# Editing a nanobody against bacterial superoxide dismutase

The target, a bacterial superoxide dismutase: MKKPAFLSILWVIAATGTLWAAMPRADAHCQIPCGIYDDPVRFTQLEEHIATIEKSMKQIIDLADEAEHANQLVRWVMNKEDHAGQFADIVTAYFLQQRIKPAAKDDDMYNDYIEHVTLCHKMLVTVMKAKQTTDLAHCETLRALVAEFRETYFHEH

The starting nanobody: QVKLEESGGGLVQAGGSLRLSCAASGRTSIISITGWFRQTPGKERELVAAIRSSGGGIHYADSVKGRFTISRDNAKSTVYLQMNSLKPEDTAVYYCAAFNIKAGSPYWGPGTQVTVSS

A model of the two together, with the target as the first chain:
């Protein structure tokens, strides 16, 4: 007796449905497996803020000497200010205040704690410089710091 | 370092006029653009008008064109916003901002309240 194609279709649908249900890991209200799901979203947000800061710097540089359209320059300056502020808010309010737990010197996590705090401080100093200048090198430094922080935060090598 | 201070806000009837002043002190030579912004509670700050320090480069928001005039007095390091034909929807806190385009970050004044009664 041949197994009906019906059972093969049901098996495929169940496997597909299971994979689909496992894909949305960014939901903060998921079950226990989603307990840290907001962390990857925050890294994505940091990277998007850097890209927007960089775009704003390039537009300010390109338009700085034009005699007209003061509003365009003002908009790009305000956009850079806003996204630099949002970057700093994520680093302080989310990571430093809530996700990076203090560790005593005799705790096994002490070195990780110090490394994470040091990287967060470097990111805050660098984004302040990006906020205050149009030097594109600060965006390159920010990307490197976010990448290093992401790797050490998730223990990735 | 640039310090800004707004003045001239207050209560006025619809159809009335006010003149806001933004006095700059400190290293005023670094200012490339001065702008007037306004904010109502729960909303983002809105650019109302802007003027380049070098002359020319005047901009107005569509909602205030023909009613508001931005000008400057270089001798006093002061930028003005003349607001005519005021409407209740012009009610907001008005902020002055000074921009050094090469440095990027603006300097802000503390703001002045404008209230237009019907």

Numbering is sequential along each chain, not by antibody convention. All structures and binding outcomes here are computed predictions, not measurements.

The site is a mostly helical surface where target Ala70, Leu73, Val74, Val77 and Met78 form a hydrophobic patch. The binder covers it with Ile33 of CDR1, Phe99 and Ile101 of CDR3, and framework residues Phe37, Leu47 and Trp108. At the edges, CDR2 hydrogen-bonds to the target's Glu66 backbone, and CDR3 to its Glu81 and the backbone around Thr133.

Each design edits the baseline, the best design so far.

## F99K

Variant F99K shows a predicted loss in affinity. Binder Phe99 rests against target Val74, Val77 and Met78, whereas the lysine variant has no reliable binding pose. Burying a charge among these nonpolar side chains is probably costly.

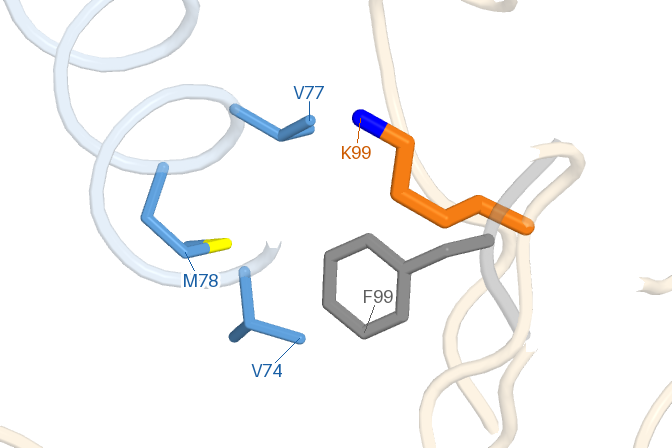
F99K overlaid on the baseline pose near target Val74, Val77 and Met78, with the old side chain gray, the new orange and target residues blue. Here and below, any dashes link polar atoms that lie close in one sampled model; the text counts only contacts that most of the models share.

## F99G and K102N

Introducing F99G and K102N into CDR3 decreases predicted affinity, and the pose becomes uncertain. Binder Lys102 only grazes target Thr134, so losing the phenyl ring is the likelier cause, though the edits are not separated.

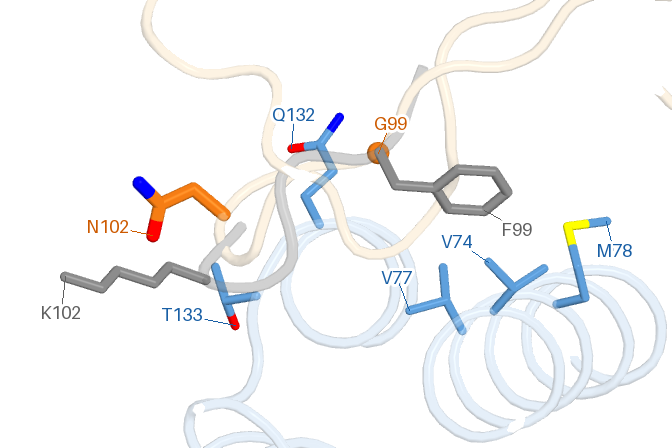
F99G and K102N overlaid on the baseline pose near target Val74, Val77, Met78, Gln132 and Thr133.

## G56S and P106V

With G56S and P106V, predicted binding improves greatly. In CDR2, Ser56 brushes target Ala67, where glycine made no lasting contact. In CDR3, Val106 keeps proline's contact with target Glu81 and also reaches Val77.

Binder Ser105 loses its hydrogen bonds to target Glu81 and Lys131, while the backbones of binder Ala103 and Gly104 gain bonds to target Thr134 and Lys80, respectively. Replacing proline may add hydrophobic packing and let the loop resettle, but neither edit is tested alone. Both enter the baseline.

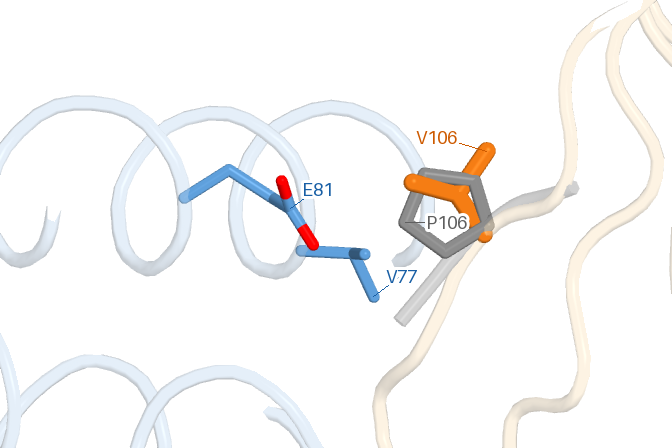
P106V near target Val77 and Glu81, with the old binder overlaid on the new pose.

## A103S

Under A103S, computed affinity moves downward. Binder Ala103 shares a backbone hydrogen bond with target Thr134; serine here only skims that residue, Lys80, Gln132 and Thr133. Serine can make the same backbone bond, so its added polarity or bulk may be the underlying cost.

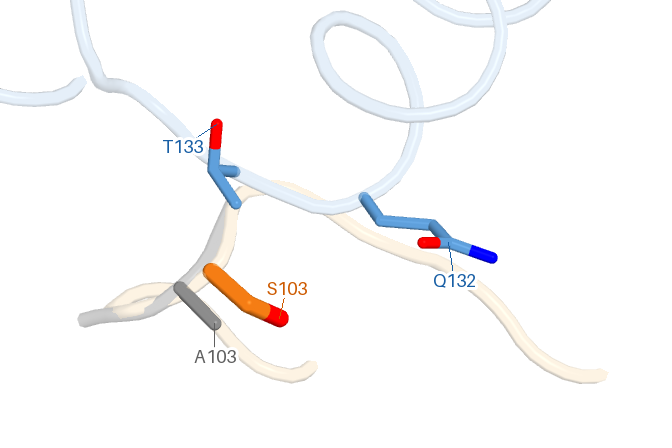
A103S beside target Gln132 and Thr133.

## I33M and F99I

With I33M and F99I, the modelled grip stays about the same. The pose shifts: binder residue 33 trades target Leu73 and Val74 for Glu66 and Ala67, while binder Ile99 retains only target Val74. New contacts may offset those lost. Neither edit is kept.

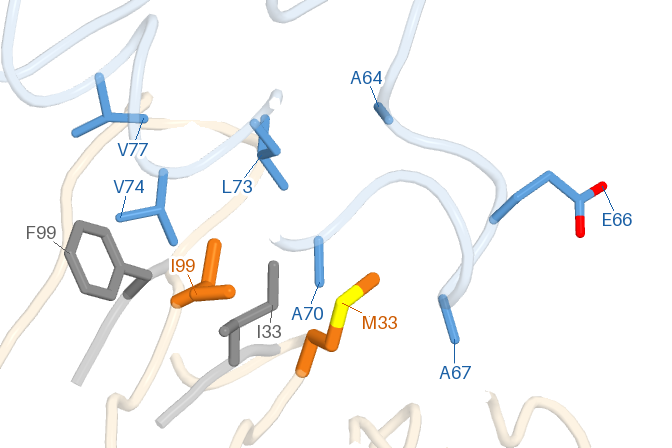
I33M and F99I among target Glu66, Ala67, Ala70, Leu73 and Val74.

## F99W

Variant F99W shows a large predicted loss in affinity. No dependable pose replaces phenylalanine's fit against target Val74, Val77 and Met78. Tryptophan is hydrophobic too, which suggests that its larger ring exceeds the available space.

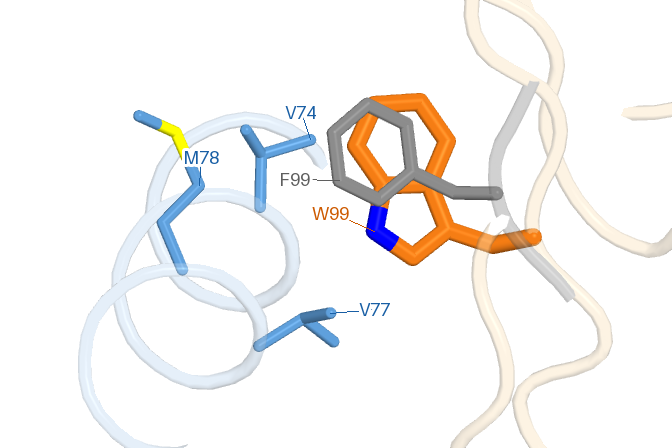
F99W beside target Val74, Val77 and Met78.

## I101V and S105T

Introducing I101V and S105T leaves predicted affinity essentially unchanged. These conservative CDR3 edits preserve packing, residue 101 against target Ala64 and Leu73, and residue 105 against target Gln132. Binder Ala103 loses its bond to target Thr134 without evident net cost. The baseline stands.

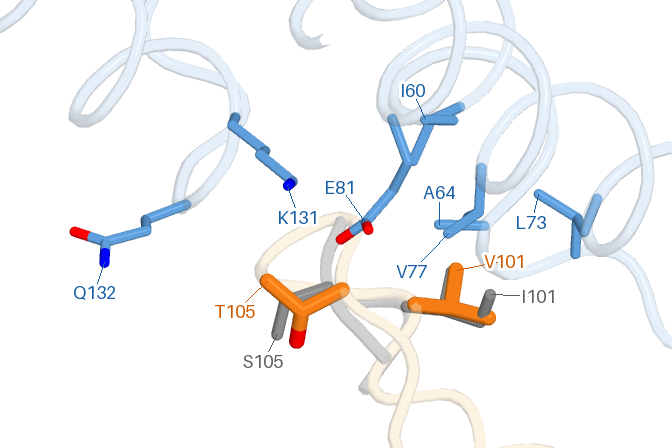
I101V and S105T near target Ala64, Leu73 and Gln132.

## G104Q

With G104Q, predicted binding weakens sharply. Binder Gly104 hydrogen-bonds through its backbone to target Lys80, but the glutamine variant cannot be placed with confidence. This part of CDR3 probably needs glycine's small size or unusual backbone angles.

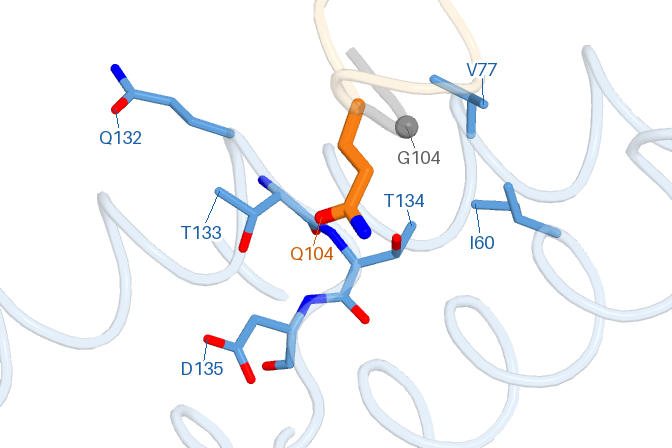
G104Q overlaid on the baseline pose near target Ile60, Val77 and Gln132 through Asp135.

## I33V and I101V

Under I33V and I101V, computed affinity falls. Binder Val101 still meets target Ala64 and Leu73, but binder Val33 loses target Leu73 and Val74, keeping only Ala70. Trimming both side chains plausibly leaves the patch less well covered.

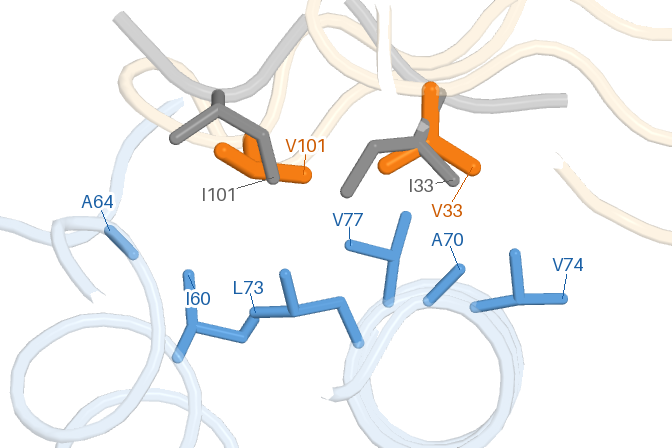
I33V and I101V near target Ala64, Ala70, Leu73 and Val74.

## I101L

The modelled grip of the I101L variant neither tightens nor loosens appreciably. Leucine, an isomer of isoleucine, also lies against target Ala64 and Leu73. The bond from binder Ala103 to target Thr134 again disappears, suggesting that it is dispensable. The baseline keeps Ile101.

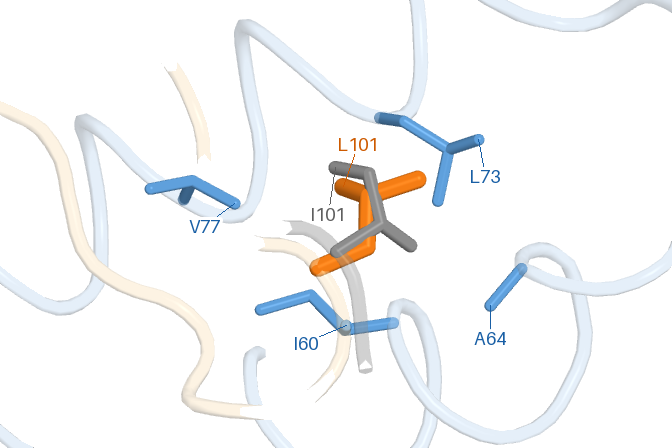
I101L among target Ile60, Ala64, Leu73 and Val77.

## F99R

Variant F99R shows a large predicted loss in affinity. Packing against target Val74, Val77 and Met78 gives way to an uncertain pose. As with lysine, a long, charged side chain appears ill suited to this nonpolar surface.

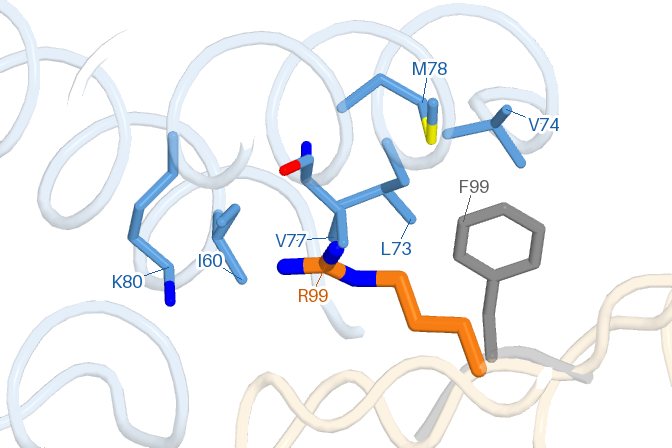
F99R overlaid on the baseline pose near target Val74, Val77 and Met78.

## H59T and G104L

Introducing H59T and G104L greatly decreases predicted affinity. In the baseline, His59 of CDR2 touches and hydrogen-bonds to target Asn71, and binder Gly104 bonds to target Lys80; the variant has no reliable pose. G104Q makes the loss of glycine a likely cause, though H59T may contribute.

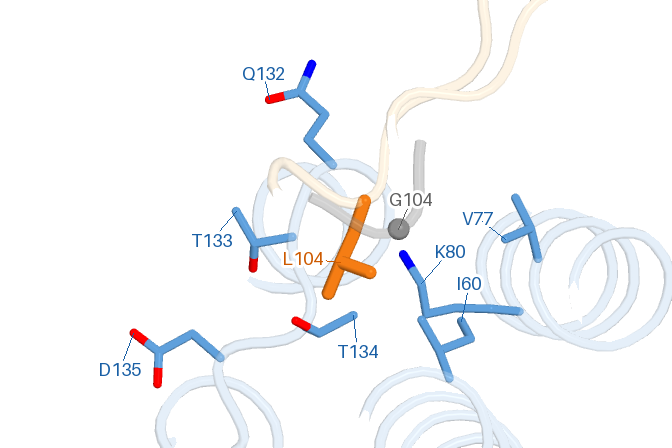
G104L overlaid on the baseline pose near target Val77, Lys80 and Gln132 through Asp135.

## S56A and A103S

With S56A and A103S, predicted binding weakens. Binder residue 56 loses its faint contact with target Ala67, while binder Ser103 this time keeps the backbone bond to target Thr134. Both designs carrying A103S thus fare worse, for reasons the contacts leave unclear.

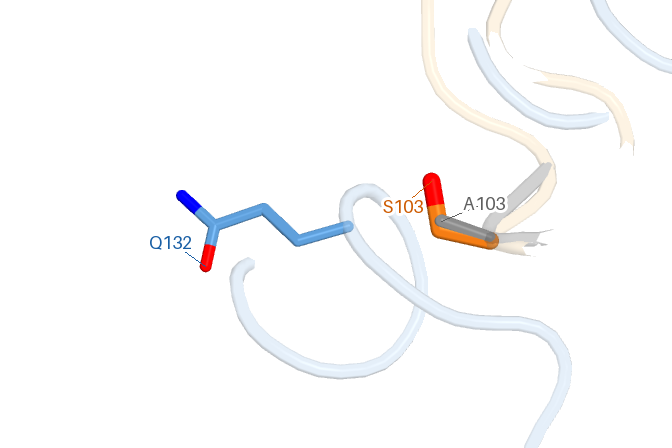
A103S beside target Gln132.

## F99I and S105T

Under F99I and S105T, computed affinity moves upward. Binder Ile99 keeps target Val74 and exchanges Val77 and Met78 for Ala70, while binder Thr105 stays against target Gln132.

The pose shifts, bringing binder Phe37 to target Asn71, binder Ala50 to target Ala67, and binder Arg52 into a hydrogen bond with the target's Asp65 backbone. Binder Ile33 leaves target Ala70 and Leu73, and binder Leu47 leaves target Val74. Each edit was earlier part of a neutral pair, so the benefit may depend on their combination. Both join the baseline.

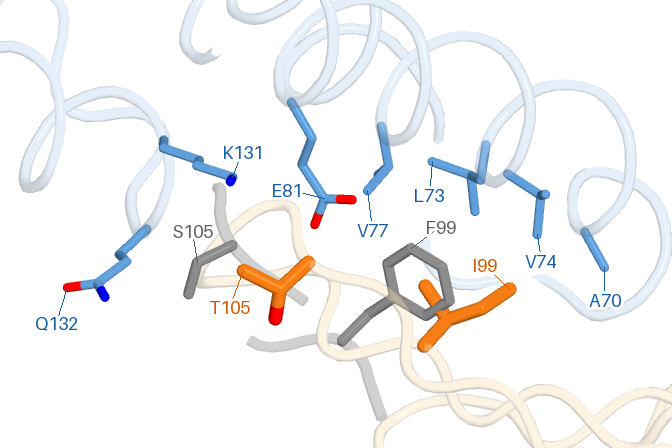
F99I and S105T near target Ala70, Val74, Val77 and Gln132.

## H59Y

The modelled grip of the H59Y variant loosens. Binder His59 now lies against target Ala67 and Glu68, and tyrosine does the same, so the contacts do not explain the loss. Histidine stays.

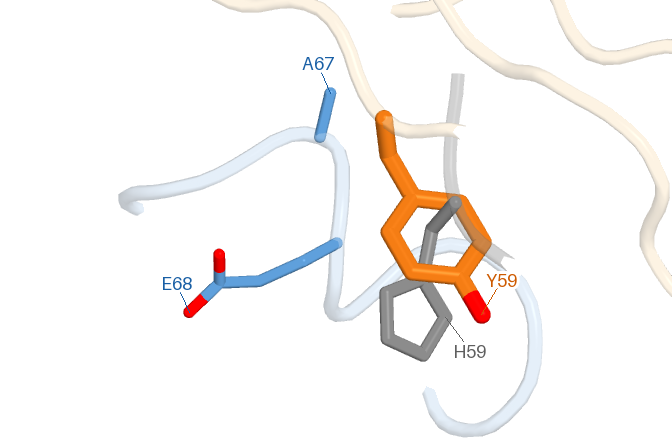
H59Y beside target Ala67 and Glu68.

## I101V

Variant I101V shows a predicted gain in affinity and is kept. Binder Val101 retains target Asp65 and Leu73 and adds Ala64, while binder Ile33 gains target Asp65 and Glu66. The shorter side chain may fit the shifted pose better, which could explain why earlier pairs containing it brought no gain.

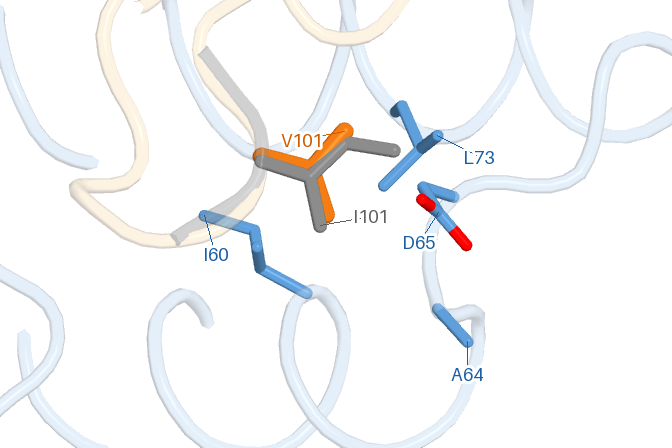
I101V among target Ile60, Ala64, Asp65 and Leu73.

## What the target wants from a binder

The best design carries G56S, F99I, I101V, S105T and P106V. Its interface is confidently modelled, and its predicted binding is far better than at the start.

Its sequence: QVKLEESGGGLVQAGGSLRLSCAASGRTSIISITGWFRQTPGKERELVAAIRSSGSGIHYADSVKGRFTISRDNAKSTVYLQMNSLKPEDTAVYYCAAINVKAGTVYWGPGTQVTVSS

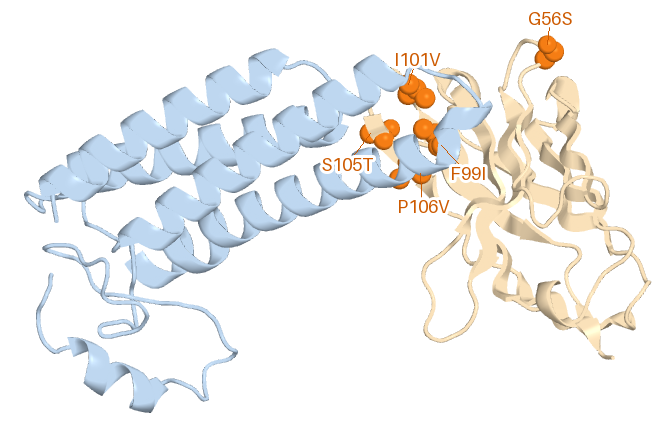
The final complex, with the target pale blue, the binder pale orange and side chains that differ from the start as orange spheres.

The predictions favor modestly sized hydrophobic side chains over the helical patch: binder Ile99 against target Ala70 and Val74, binder Val101 against target Ala64 and Leu73, and binder Val106 against target Val77. Framework Phe37, Leu47 and Trp108 extend the cover across target Asn71, Val74 and Met78.

At the edges they favor polar anchors. Binder Arg52 forms a salt bridge with target Asp65, and the backbone of binder residues 102 to 104 bonds to target Lys80, Thr133 and Thr134. Binder His59, Ala103 and Gly104 are best retained.

They disfavor charge or tryptophan at binder position 99, probably glycine there too, serine at 103, bulky side chains at 104 and tyrosine at 59. Conservative hydrophobic edits depend on their neighbors and deserve another test whenever the pose shifts.